Biochemist: The target is an avidin family protein, and the site mixes exposed tryptophans with arginines, lysines and an aspartate. How does a minibinder cover those rings while accommodating charges that are costly to strip of water?

The target sequence is MSIYVSTSSAHVVLERWSIREAGNGQRHFVGFSILDCDGRVSTPIRSFDPVARTGTTASGSTYQLVGRAGHDKDAEYVWSHAAKAWNIETWKDVTQDLVPDWRQGLAVDKPVQDD

The starting binder is VNSLYELIFLFKFDHISKKGEKYTVEVWRTSDGRYYVDFTDENGLIFNIEILKNPITGEYYLSDESFKRSNDPLIVEIFKAVVKRLKQ

Folding the sequences together gives this model.
């Protein structure tokens, strides 16, 4: 079990994100952290709202997934490191299962249509 | 911030890379004229590139973000395969 002690920001905003499920059933957010300007992998997800695309994780951090799902090289590097550290031998991508509309980013508001 | 846009499915095809890896490629167009290309490997991983069309010349090109990955031969292969089909 990895529980991290948060020393500062508990809010993480990911783009080019995905959701991965380890063989033990735990799920993780993977993506590029806009605020940190680096790849990020979450501790196990505790809750996830697929409509709002928000979640909380074991570390107490909150996550907002923005834009469409994707693949980020920096996040992949972090994932490979984290999987080794956490002894995750098998995993699968569950993004499409959990967020069927993953191809669209969330709408905060629709643009007002000018006539 | 993310604006809502409509996605229009255009076409889908299988691509086999030079290394023999199989991808399912889907091409979608946004209502603002961009082309999203999603390709999924055999493990379920989703990869994306974005293709733009010059409205004056009609030439297709990778977005700046996607071009940064063009050192990967797979990105160039997918781009070419998609553009060929867009021109049909």

Structural biologist: The starting binder has no reliably predicted position on that surface. Every structure and outcome here is computed, with no experimental confirmation.

Biochemist: Could the binder mutations L45M and N48M boost predicted affinity?

Structural biologist: No, they likely reduce it. Both put flexible methionines in the binder's fourth strand, but neither version docks convincingly, so contacts offer no explanation. The starting design remains the current lead.

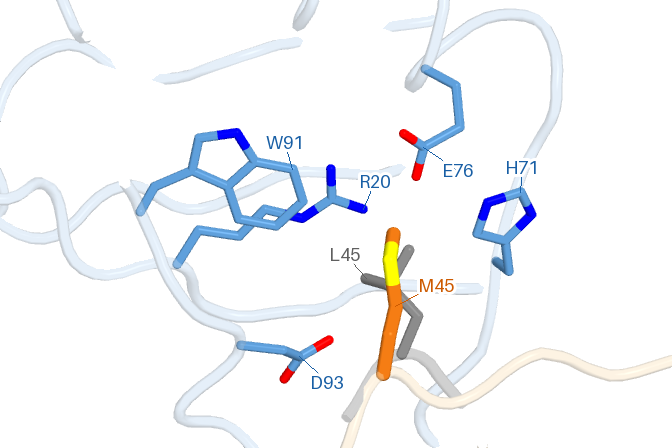
L45M near target R20, H71, W91 and D93, with the old side chain gray, the new one orange and target residues blue. Only one of the repeated predictions is pictured each time, with dashes for its possible hydrogen bonds; the text goes by what most predictions agree on, which may be fewer bonds.

Biochemist: What is the effect of L45N with I75F?

Structural biologist: Unfavourable: predicted binding suffers. The fourth strand gains a polar amide and the second helix an aromatic ring, and placement stays uncertain. Neither mutation is kept.

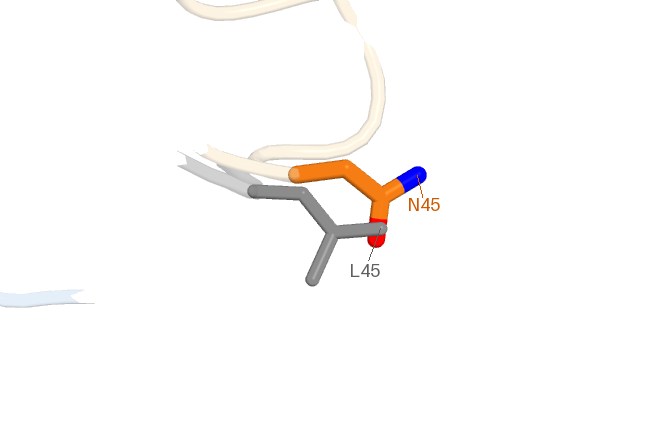
L45N, with the old binder laid onto the new pose and no target residue close enough to draw.

Biochemist: Gain, loss or no change from L45V alone?

Structural biologist: A large predicted gain. The binder now settles into a defined position, with V45 against target W91. Valine is short, β-branched and well suited to strands, so I infer that it steadies this one while offering the indole a compact nonpolar surface. This candidate becomes the current lead.

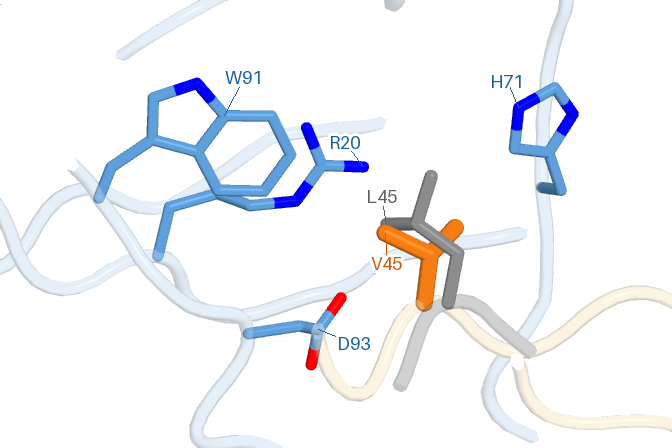
L45V with target R20, H71, W91 and D93.

Biochemist: How would binding shift with V45L and N48H?

Structural biologist: It is predicted to weaken sharply. Valine's contact with target W91 goes, as does N48's light brush with the target's R68 to H71 loop and W102, and docking becomes unreliable. Restoring leucine plausibly explains this, though histidine may contribute.

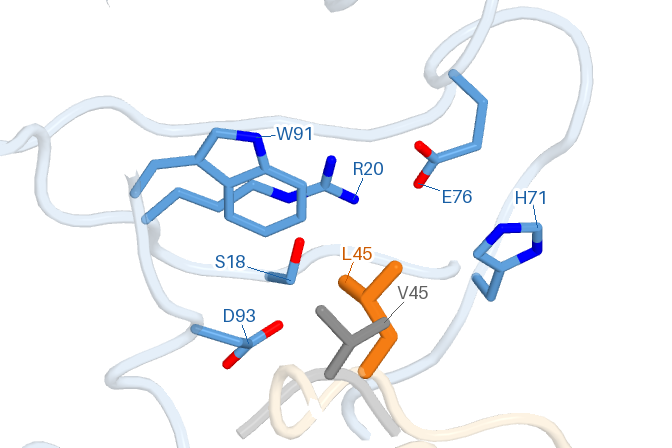
V45L with target R20, H71, W91 and D93.

Biochemist: Could V1F with N43E improve predicted affinity?

Structural biologist: No, it likely falls a long way. Binder position 1 makes no lasting contact either way, and E43, in a loop, keeps asparagine's contact with target W91 and its backbone hydrogen bond to D93. A new negative charge near that aspartate might be unwelcome, but the contacts don't explain the drop.

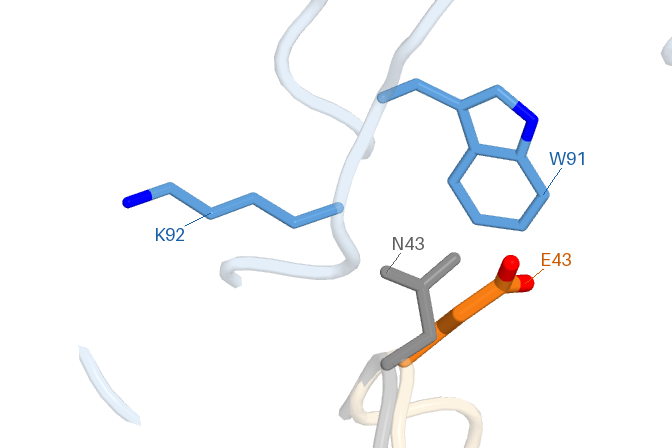
N43E with target W91 and K92.

Biochemist: How would you characterise S3R with D38Y?

Structural biologist: Strongly unfavourable in the prediction, with no dependable docking. Binder S3 has no stable contact to lose, whereas D38, in the third strand, forms salt bridges with target R68 and R103 and rests against W102. Tyrosine cannot supply that negative charge, which is the likelier cause, though the mutations come together.

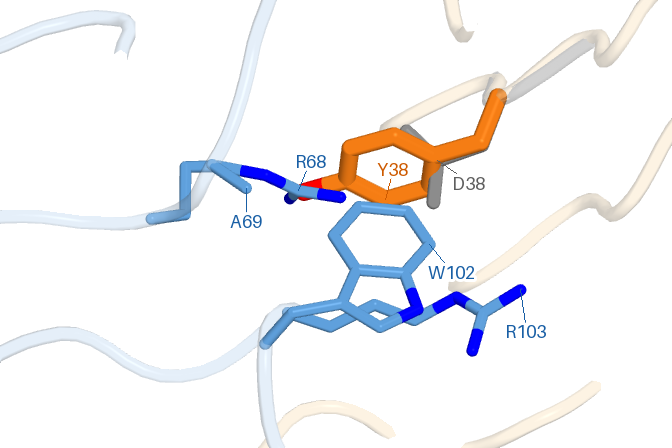
D38Y laid onto the earlier design's pose, with target R68, A69, W102 and R103.

Biochemist: Gain, loss or no change from V1T with I46F?

Structural biologist: A large predicted loss, and the binder's position becomes uncertain. Its V1 lies clear of the target, but I46, in the fourth strand, nestles against target T95, Q96 and W102. A rigid phenyl ring may fit poorly in a space that suits isoleucine.

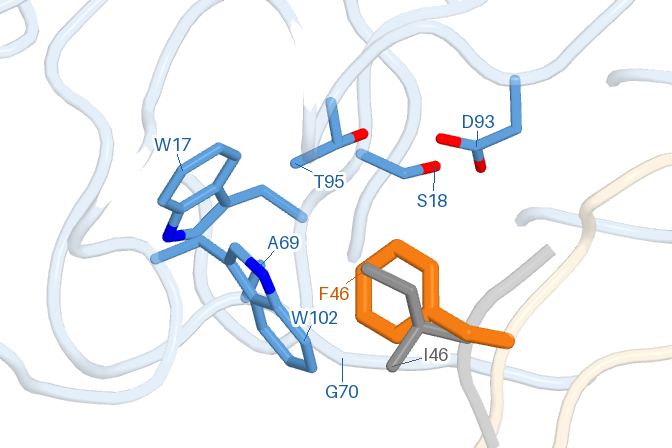
I46F with target A69, G70, D93, T95 and W102.

Biochemist: How would binding respond to L4I and N43S?

Structural biologist: It would likely weaken. Binder I4 reaches target Q104 and V108, where leucine makes no lasting contact. S43 keeps the backbone hydrogen bond to target D93 but loses asparagine's contact with W91, perhaps because serine is too short.

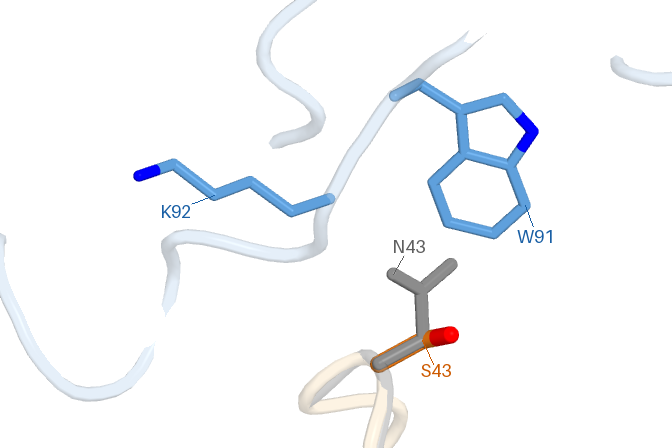
N43S with target W91 and K92.

Biochemist: Could Y5Q with N48R raise predicted affinity?

Structural biologist: No, it likely drops steeply, and the docking is no longer trustworthy. Binder Y5 only grazes target Q104, and N48 skims the loop carrying target R68. Another arginine there could bring crowding and repulsion, although losing the tyrosine may also matter.

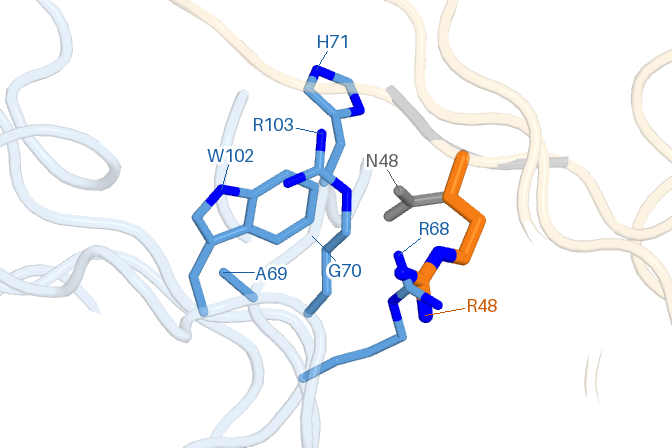
N48R laid onto the earlier design's pose, with target R68, H71, W102 and R103.

Biochemist: What effect do N43V and I46K have?

Structural biologist: A very unfavourable one: predicted binding suffers badly. The binder cannot be placed reliably, so N43's contacts with target W91 and D93 and I46's with T95, Q96 and W102 all disappear. Burying lysine's charge is probably costly, but valine's share is unknown.

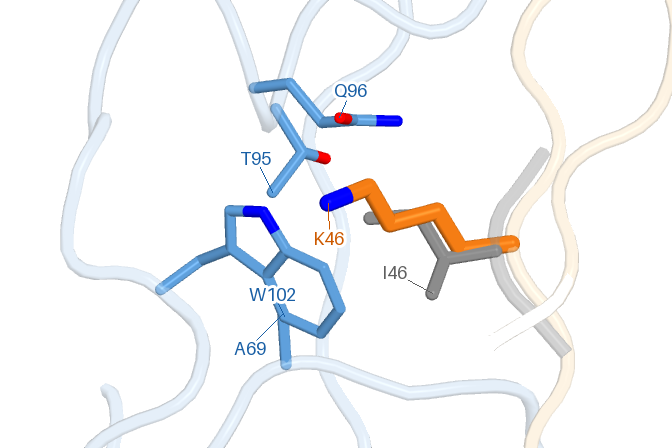
I46K laid onto the earlier design's pose, with target A69, T95, Q96 and W102.

Biochemist: Gain, loss or no change from L7F with F47Q?

Structural biologist: A heavy predicted loss, with no settled binding position. In the current lead, first-strand L7 lies against target R103 and Q104, and fourth-strand F47 against H71. Enlarging one and making the other polar could each spoil a close fit.

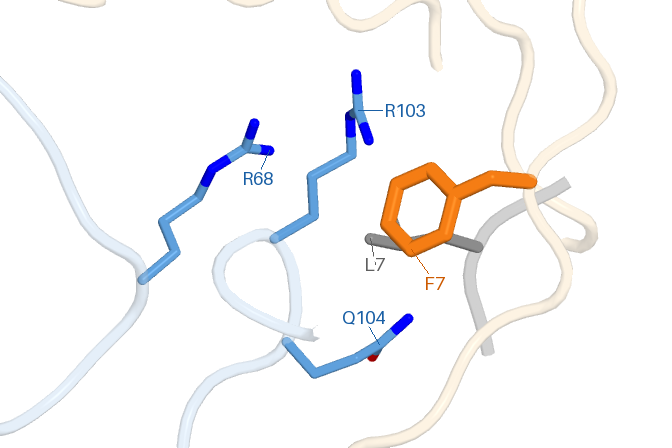
L7F with target R68, R103 and Q104.

Biochemist: How would binding shift with L4I by itself?

Structural biologist: It would probably not shift. Isoleucine just brushes target Q104 and G105, apparently adding little over leucine, and is not kept. That points to N43S as the cause of the earlier paired loss.

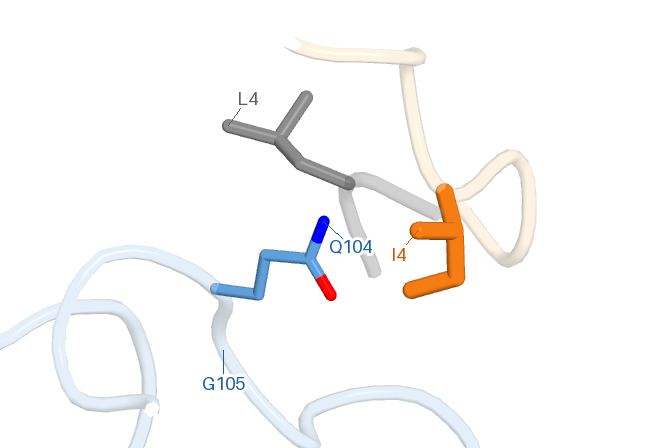
L4I with target Q104 and G105.

Biochemist: Could L4Y with T40I boost predicted affinity?

Structural biologist: Yes, it likely does. Binder Y4 reaches lightly along target Q104 to A107, while third-strand I40 trades threonine's hydrogen bond to target Q96 for nonpolar contact with it. Binder N43 also gains contact with target K92. Broader surface coverage may be the benefit, though neither mutation can claim it alone. Both enter the current lead.

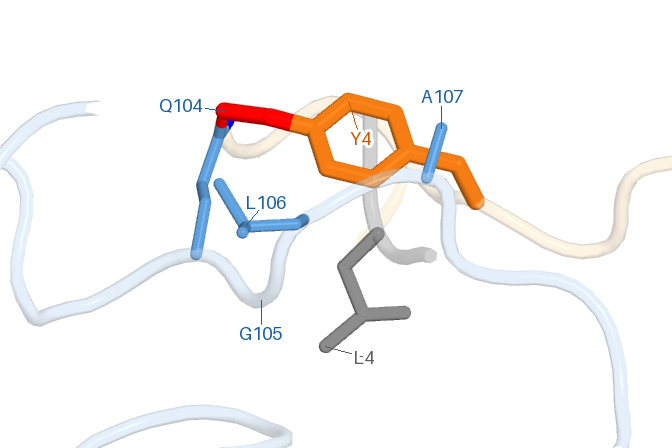
L4Y with target Q104, G105, L106 and A107.

Biochemist: How would you describe the effect of I8T and R69M?

Structural biologist: Favourable: predicted binding improves. These binder positions, in the first strand and first helix, make no persistent target contact before or after, so the contacts leave the gain unexplained. Both mutations join the current lead.

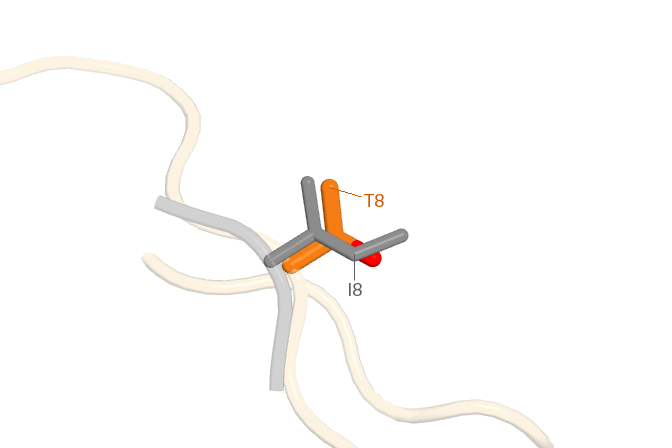
I8T, with no target residue close enough to draw.

Biochemist: Gain, loss or no change from I46H with F47M?

Structural biologist: A large predicted loss. Binder H46 keeps contact with target Q96 and makes a backbone hydrogen bond to D93, but gives up T95 and W102; M47 still meets H71. New contacts appear, including a salt bridge from binder E65 to target R16. However, binder I40 leaves target Q96, and N43 loses its hydrogen bond to W91's backbone and its contact with K92. The new contacts apparently cannot compensate.

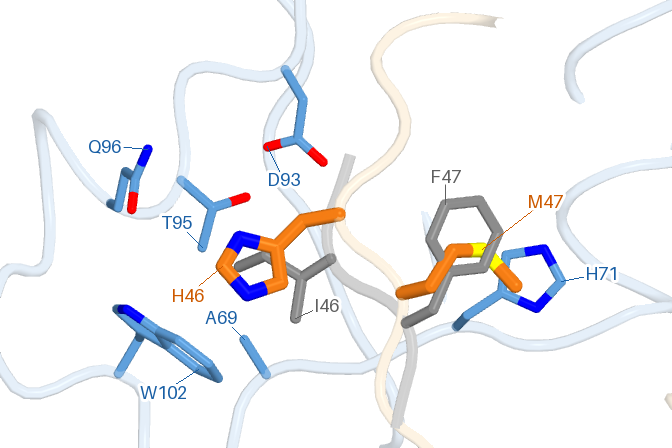
I46H and F47M with target H71, D93, T95, Q96 and W102.

Biochemist: How would binding move with I40L and F47N?

Structural biologist: It would likely weaken greatly. Binder L40 still rests on target Q96, but N47 hardly reaches H71, which phenylalanine covers. Binder N43 again loses its W91 hydrogen bond and K92 contact. Every candidate replacing F47 fares badly, suggesting the ring matters, though each carries another mutation.

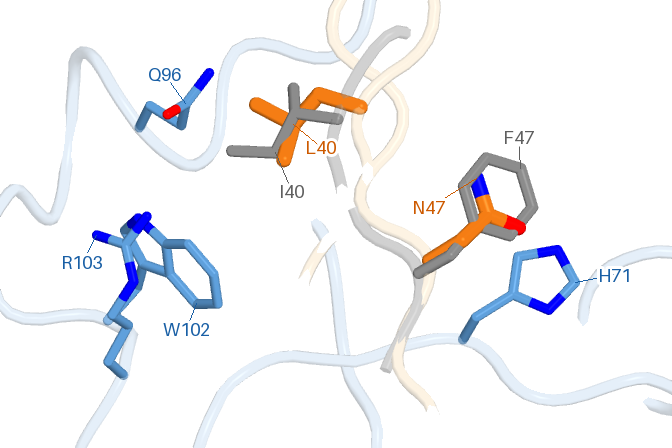
I40L and F47N with target H71, Q96, W102 and R103.

Biochemist: Could Y5F with I46M strengthen predicted binding?

Structural biologist: No, it likely weakens it severely. Binder F5 preserves the backbone hydrogen bond that Y5 now makes to target Q104, and M46 touches the same residues as isoleucine. Yet I40's contact with target Q96 goes, along with N43's W91 hydrogen bond and K92 contact. Isoleucine's branched shape may hold its neighbours in place, although the missing tyrosine hydroxyl could contribute.

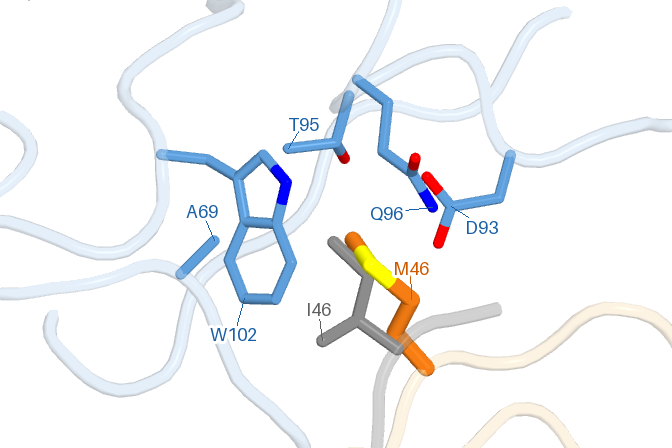
I46M with target D93, T95, Q96 and W102.

Biochemist: And the effect of Y5A with Y36L?

Structural biologist: Unfavourable: predicted binding declines. Binder A5 loses the backbone hydrogen bond to target Q104 and only skims it, while L7 loses its Q104 contact too. Third-strand L36 still meets target R68, as tyrosine does. The binder's N-terminal region may loosen, but the two effects cannot be separated.

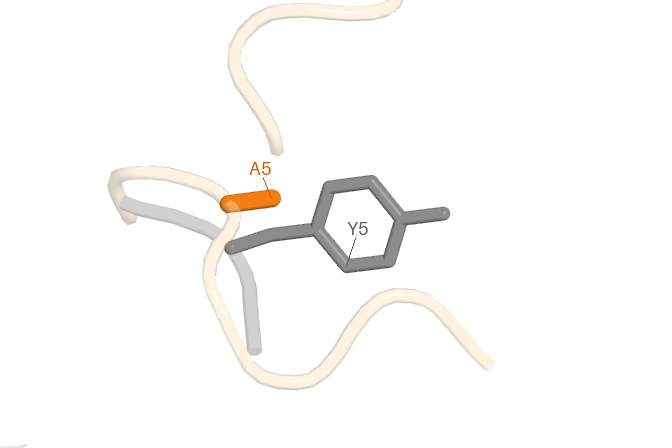
Y5A, with no target residue close enough to draw.

Biochemist: Which candidate comes out best overall?

Structural biologist: The one carrying L4Y, I8T, T40I, L45V and R69M. It has a confidently modelled interface and is predicted to bind far better than the start.

Its sequence is VNSYYELTFLFKFDHISKKGEKYTVEVWRTSDGRYYVDFIDENGVIFNIEILKNPITGEYYLSDESFKMSNDPLIVEIFKAVVKRLKQ

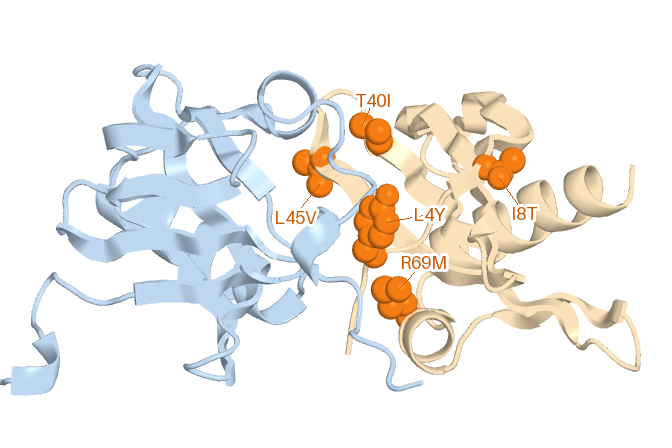
The final complex, with the target pale blue, the binder pale orange and side chains that differ from the start as orange spheres.

Biochemist: So what does this target want from a binder?

Structural biologist: The predictions favour a strand with closely fitted hydrophobic side chains: compact V45 on target W91, branched I46 against T95, Q96 and W102, and aromatic F47 on H71. Valine has the clearest support, since it is the only gain from a lone mutation. Nearby, binder N43 hydrogen-bonds to the backbone of target W91 and D93, and nonpolar I40 covers Q96.

The target's arginines are met by acids and aromatic rings: binder D38 pairs with R68 and R103, E26 pairs with R103, and Y36 and W28 lie against R68 and R103 respectively. At the edge, binder L7 contacts target R103 and Q104, Y5 hydrogen-bonds to Q104 through backbone, and Y4 now rests on K110.

With the caution that most evidence comes from paired mutations, the predictions argue against longer or polar residues at binder position 45, removing D38's charge, enlarging N48, or replacing N43, I46 or F47. Even a substitute that keeps its own contacts can come with losses among its neighbours.